# Reading a nanobody interface, mutant by mutant

The starting design is a nanobody that sits against a mostly helical face of a GIY-YIG domain-containing protein from Legionellaceae. All structures and outcomes here are computed predictions, plausible but not confirmed by measurement.

Target sequence: MNNKDYWVYILLCENQSYYTGYTDNLERRYRSHLNGTGGCKYTRSFKPLSIAQCWKINNDKLLAMQLEREIKKLSRKQKMAIIAHPENLSIEPQVQPYPPISDLGI

Starting nanobody: QVQLQESGGGLVQAGGSLRLSCAASGSISRFFRMGWYRQAPGKEREFVAAIINGGITDYRDSVKGRFTISRDNAKNTVYLQMNSLKPEDTAVYYCAAAELRNLRLSFYWGQGTQVTVSS

The predicted pose of the binder on its target:
Amino acid sequence: MNNKDYWVYILLCENQSYYTGYTDNLERRYRSHLNGTGGCKYTRSFKPLSIAQCWKINNDKLLAMQLEREIKKLSRKQKMAIIAHPENLSIEPQVQPYPPISDLGI
Amino acid sequence: QVQLQESGGGLVQAGGSLRLSCAASGSISRFFRMGWYRQAPGKEREFVAAIINGGITDYRDSVKGRFTISRDNAKNTVYLQMNSLKPEDTAVYYCAAAELRNLRLSFYWGQGTQVTVSS
Repeated sequence: MNNKDYWVYILLCENQSYYTGYTDNLERRYRSHLNGTGGCKYTRSFKPLSIAQCWKINNDKLLAMQLEREIKKLSRKQKMAIIAHPENLSIEPQVQPYPPISDLGI
Repeated sequence: QVQLQESGGGLVQAGGSLRLSCAASGSISRFFRMGWYRQAPGKEREFVAAIINGGITDYRDSVKGRFTISRDNAKNTVYLQMNSLKPEDTAVYYCAAAELRNLRLSFYWGQGTQVTVSS
């Protein structure tokens, strides 16, 4: 049985902007953003301050990619709204809000 | 209210083929994604295949190369062509559609159609 989680996340960056991405390893990807490695062009220019919000996606890479794309289309105000109300993107068990933390040990 | 109706399930011998259909009660253009999930007795519902905006598709590894998802926008229908069927493909197959509207993610599910693959 292959049960792999994916993550869609929103970063708050130095320029007070929001960056949206997805990954299969949230800790490693966030470290890449902090260090400016792994093709993180935007976050090399505007360093991440925190993970503003994230959602865990249960074993469905395409859903994670598509949600990331849909969230990228949102305005800053709309992104702030889903950050404040992450339950609005919750579908159990496919998509679950995950507590954002500034220093992940997952 | 969005309604999804699956059809095309049944009993088939291993190595055989089935084509599942999922008809939506309205335009499927409102969904950023449509797909198929399956659930065998005593197991969790699992992803099988999805089709998204632009016609991009993805498949569970165990069905890749055997199953093909497609859509017919004129009929508001999504299909799953299942070839080279195996007993482990036996499950109830569910159609699912996803939309993000008014900053709310919604999943809509069909009632399911049984697929049984005999050895």

Numbering is sequential along each chain and follows no antibody scheme. In CDR1, F32 lies across target L63, Q66 and E70, while R33 forms a salt bridge with target D60. CDR2 meets target L62. In CDR3, L103 covers target L74, Q78 and I82, and L105 nestles among target L67, L89, I91 and V95. Framework residues Y37 and F47 also reach target D60.

Each mutant is built on and compared with the baseline, the best design so far.

## 1. F107->M

Can methionine stand in for this CDR3 phenylalanine?

Result: The mutant ranks lower. The ring touches target L63, I91 and Q94, whereas methionine keeps only I91, and binder W109 also loses target Q94. In this setting, the flexible chain seems to cover the patch less well.

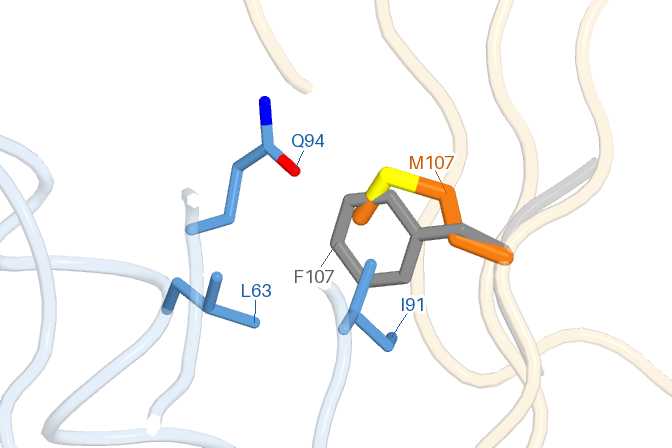
F107->M beside target L63, I91 and Q94, with the old side chain gray, the new one orange and target residues blue. In every panel, a dashed line is a polar contact in that particular model; some don't hold up in repeat predictions, and the text doesn't count them.

## 2. I52->Y/D58->V/F107->L

What if two CDR2 mutations accompany a leucine in CDR3?

Result: This combination ranks far lower. The pose shifts, Y52 hydrogen-bonds to target D60, and binder Y37 and F47 lose that residue. V58 trades target L62 for D60, while L107 keeps only target I91. No single mutation can be blamed.

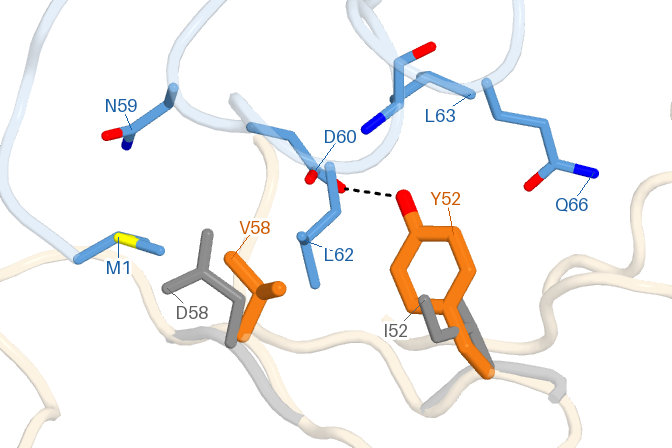
I52->Y/D58->V near target D60, L62 and L63, with the old binder laid onto the new pose.

## 3. F32->H

Does histidine serve in place of this CDR1 phenylalanine?

Result: It ranks far lower, and the nanobody cannot be placed reliably. A smaller, more polar ring probably makes a poor cover for target L63 and the carbon portions of Q66 and E70.

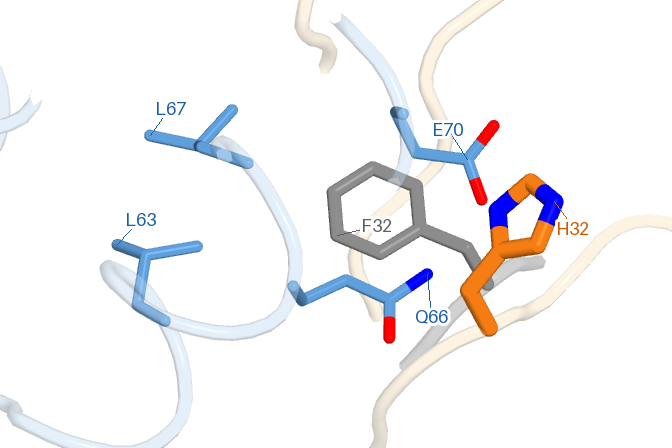
F32->H beside target L63, Q66 and E70.

## 4. F32->Y

How does tyrosine fare at the same position?

Result: Tyrosine also ranks far lower, with no dependable pose. It adds only a hydroxyl, which suggests that the site has little room or no suitable partner for a polar tip.

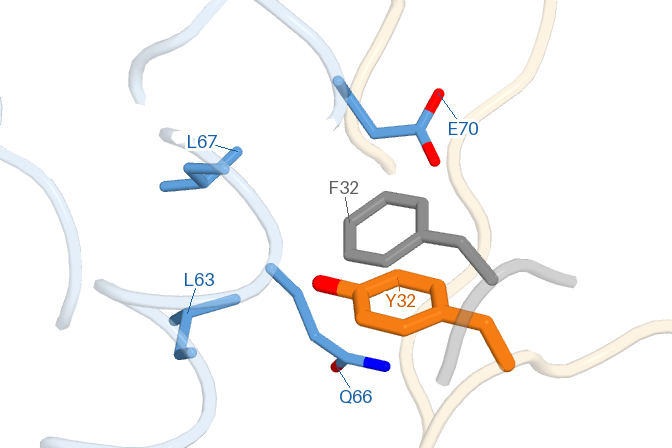
F32->Y beside target L63, Q66, L67 and E70.

## 5. F32->L/I52->Y/R104->N

What happens with a mutation in each CDR?

Result: The mutant ranks far below the baseline, and its placement is uncertain. It replaces the ring over target L63, enlarges the side chain beside target L62 and removes the arginine that hydrogen-bonds to target N88. These effects cannot be separated.

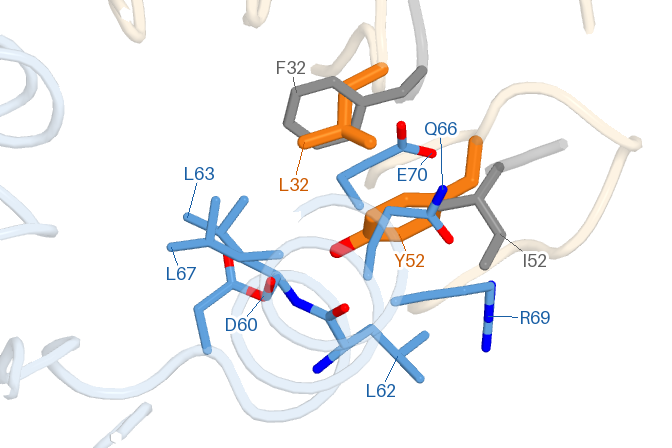
F32->L/I52->Y near target L62, L63, Q66 and E70.

## 6. I52->A

What does trimming this CDR2 side chain to a methyl group do?

Result: Alanine ranks higher and joins the baseline. Isoleucine touches target L62 and Q66, while alanine keeps Q66. Binder R33 gains a hydrogen bond to target Q66, though binder L105 loses target L67. Less bulk may let the neighboring loops settle better against the helix.

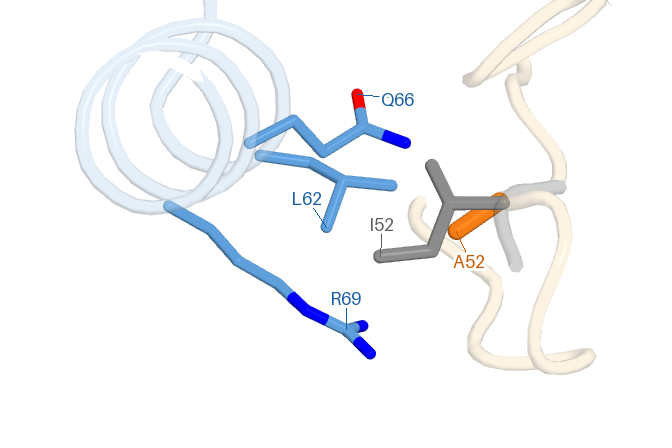
I52->A beside target L62, Q66 and R69.

## 7. S106->I

Does replacing a small polar CDR3 residue with isoleucine matter?

Result: The mutant ranks higher and becomes the baseline. Serine only grazes target I91, and isoleucine makes no lasting contact. Elsewhere, binder Y37, R104 and L105 gain contact with target Q94, N88 and L67, respectively. The benefit looks indirect, perhaps because a beta-branched residue favors an extended backbone.

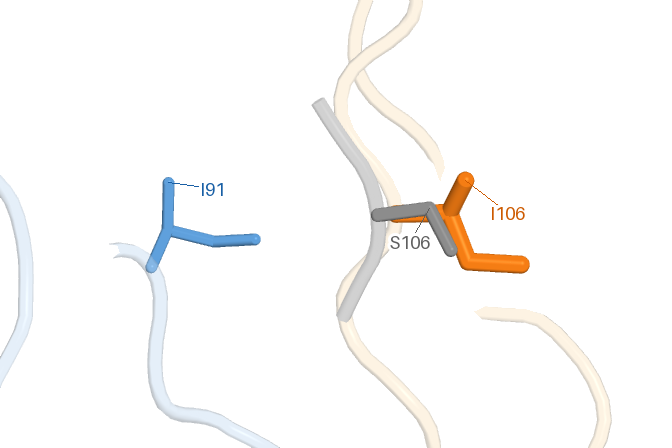
S106->I near target I91.

## 8. F107->M

How does methionine at binder position 107 fare on the updated baseline?

Result: Again it ranks lower. It keeps target I91 but gives up L63, and binder L105 loses target L67. Thinner coverage of this hydrophobic patch is a likely cause.

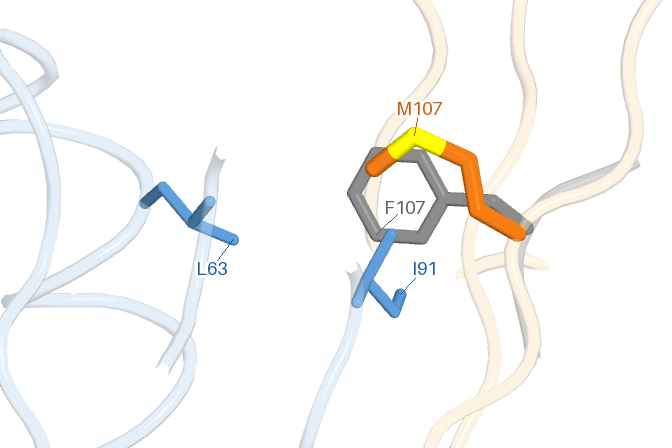
F107->M beside target L63 and I91.

## 9. D58->I

What if this CDR2 aspartate becomes hydrophobic?

Result: The design ranks far lower. Aspartate touches target L62 and lies near the like-charged target D60. Isoleucine removes that repulsion, keeps L62 and adds target K61, so the contacts do not explain the drop.

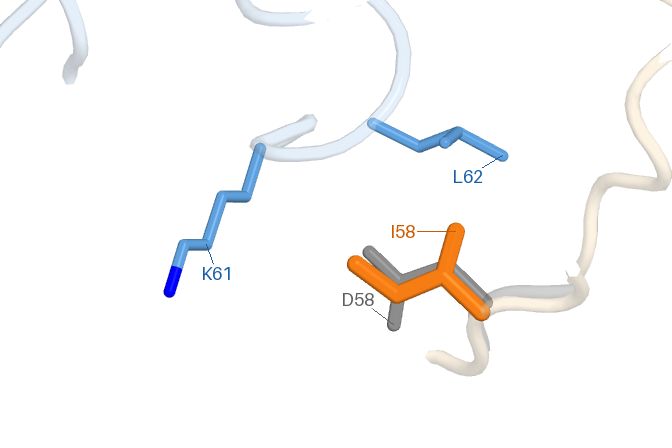
D58->I beside target K61 and L62.

## 10. F32->Q

Can glutamine take over from the CDR1 ring?

Result: Glutamine ranks far lower. The backbone hydrogen bond to target Q66 survives, but side-chain packing against target L63, Q66 and E70 disappears, and binder R33 lets go of Q66. A polar amide apparently cannot replace a broad nonpolar face.

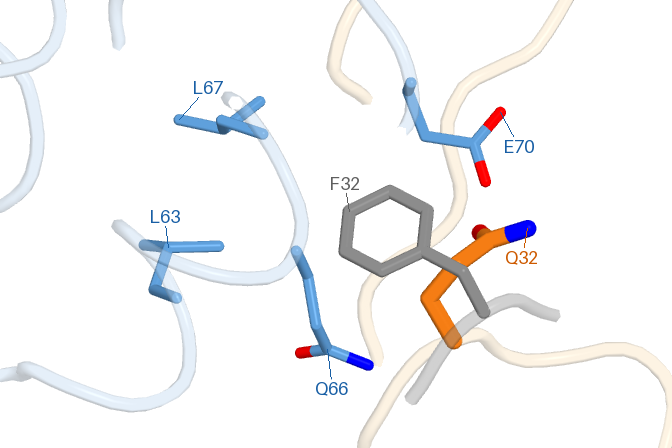
F32->Q beside target L63, Q66 and E70.

## 11. R33->F/D58->E/R104->Y

What follows when arginines in CDR1 and CDR3 turn aromatic and the CDR2 acid lengthens?

Result: Together these rank far lower, and no trustworthy pose emerges. Phenylalanine cannot reproduce R33's salt bridge to target D60 or its hydrogen bond to target Q66. That may contribute, but so may either of the other mutations.

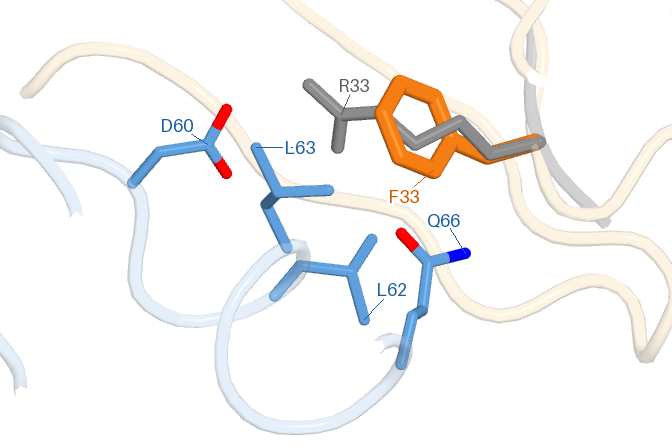
R33->F near target D60, L63 and Q66, with the mutant laid onto the earlier design's pose.

## 12. F32->Y

Does tyrosine at binder position 32 behave differently on this baseline?

Result: Once more it ranks far lower. This time there is a pose to inspect: tyrosine holds target Q66 but loses L63 and E70. New contacts elsewhere do not compensate, consistent with the hydroxyl keeping the ring from seating properly.

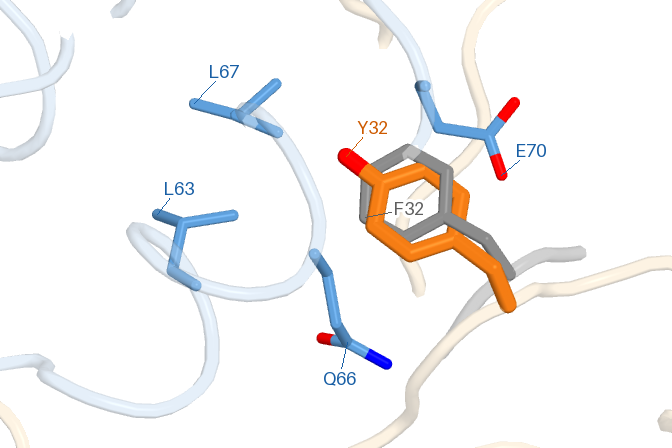
F32->Y near target L63, Q66 and E70.

## 13. L105->F

How does an aromatic ring compare with this CDR3 leucine?

Result: Phenylalanine ranks far lower. It retains target L89, I91 and the backbone hydrogen bond with N88, but exchanges L67 and V95 for L63. Both side chains are hydrophobic, so shape probably makes the difference.

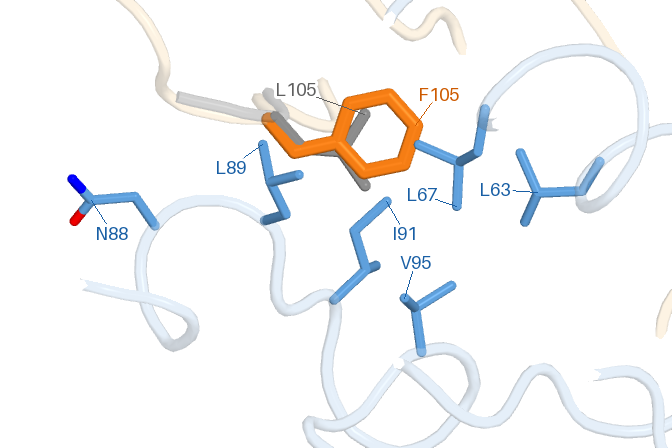
L105->F among target L63, L67, L89, I91 and V95.

## 14. A52->T

What does threonine do in place of the CDR2 alanine?

Result: The ranking is about the same, so alanine stays. In this baseline alanine only brushes target L62 and Q66, and threonine meets them more fully. The site seems to accept a modest side chain without rewarding the extra contact.

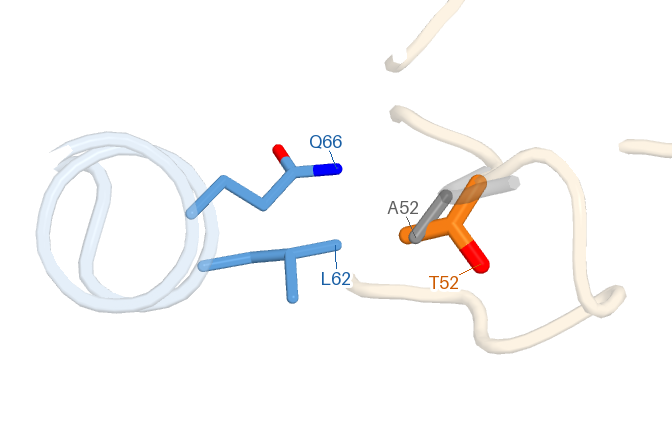
A52->T beside target L62 and Q66.

## 15. I56->L/L100->Y/L105->Y

What comes of a leucine in CDR2 and two tyrosines in CDR3?

Result: This mutant ranks far lower and has no reliable placement. In the baseline, binder I56 and L100 only skim the target, whereas L105 sits among its hydrophobic side chains. Given mutant 13, L105->Y is a reasonable suspect, though it is not tested alone.

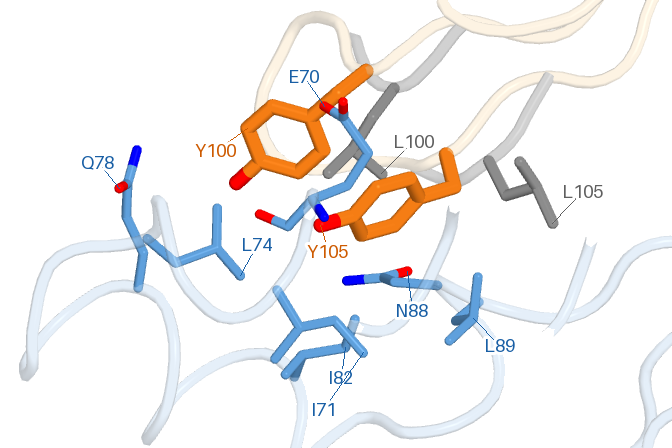
L100->Y/L105->Y near target E70, L74, N88 and L89.

## 16. R33->Y/N53->R/F107->M

What if a CDR1 tyrosine and a CDR2 arginine accompany the CDR3 methionine?

Result: The trio ranks higher and is carried forward. Y33 replaces the salt bridge to target D60 with a hydrogen bond and rests against D60 and L63. Where N53 has no stable contact, R53 forms a salt bridge with target E70, despite the nearby positive charge of target K73.

M107 now reaches both target L63 and I91, as phenylalanine does. Because F107->M alone ranks lower twice, it may simply be tolerated in this company. The gain belongs to the set.

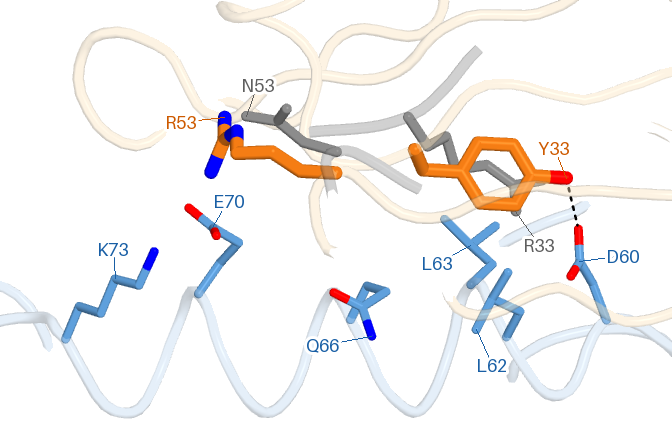
R33->Y/N53->R near target D60, L63, E70 and K73.

## 17. I51->L

Does moving the branch point of this CDR2 side chain matter?

Result: The mutant ranks roughly level with the baseline, which keeps isoleucine. Either residue makes only glancing contact with target L62, so the interface probably feels little difference.

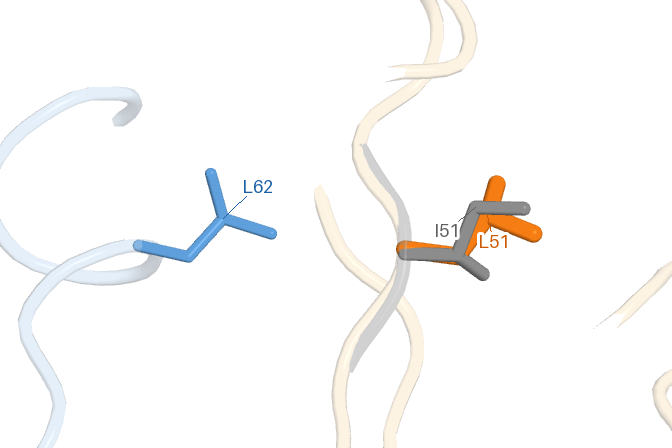
I51->L near target L62.

## 18. L105->H

Can histidine fill the leucine's place in CDR3?

Result: It ranks far lower. Histidine touches only target L63, losing L67, L89, I91, V95 and the backbone hydrogen bond with N88. Binder R104 loses its own hydrogen bond to target N88. A polar ring appears ill suited to this hydrophobic pocket.

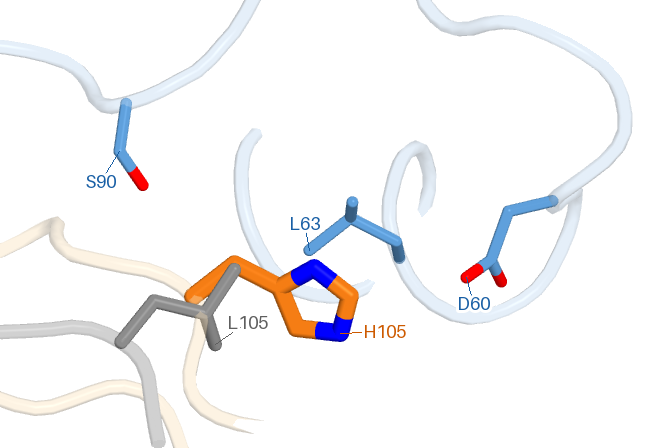
L105->H near target D60, L63 and S90, with the old binder laid onto the new pose.

## The resulting design

The best design is mutant 16, which carries R33->Y/I52->A/N53->R/S106->I/F107->M relative to the start. It ranks far higher than the starting nanobody, and its interface is predicted with confidence.

Final nanobody: QVQLQESGGGLVQAGGSLRLSCAASGSISRFFYMGWYRQAPGKEREFVAAIARGGITDYRDSVKGRFTISRDNAKNTVYLQMNSLKPEDTAVYYCAAAELRNLRLIMYWGQGTQVTVSS

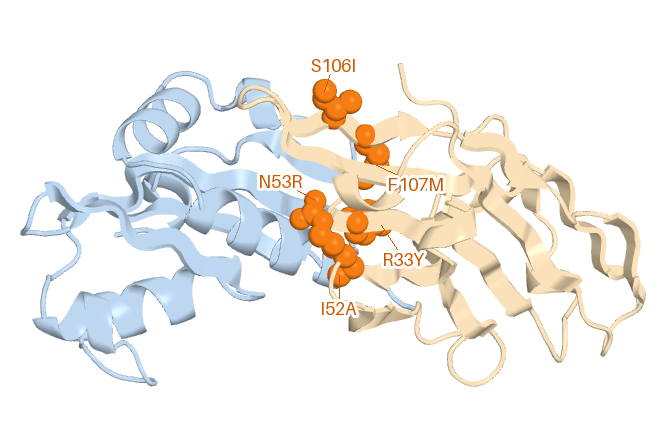
The whole final complex, with the target pale blue, the binder pale orange and side chains that differ from the start as orange spheres.

## What this target wants from a binder

The predictions favor two closely fitted hydrophobic anchors: binder F32 across target L63, Q66 and E70, and binder L105 among target L67, L89, I91 and V95, with its backbone bonded to target N88. They disfavor polar groups at position 32, even an added hydroxyl, and rings at 105.

Around these anchors, they favor a small residue at binder position 52, alanine or threonine, and isoleucine over serine at 106. Binder Y33, R53 and M107 are favored as a set, offering a hydrogen bond to target D60, a positive charge for target E70 and nonpolar cover for target L63 and I91. Without those partners, phenylalanine is preferred at 107. Aspartate is worth keeping at binder position 58, since every mutant that replaces it ranks far lower, although its contacts do not reveal why.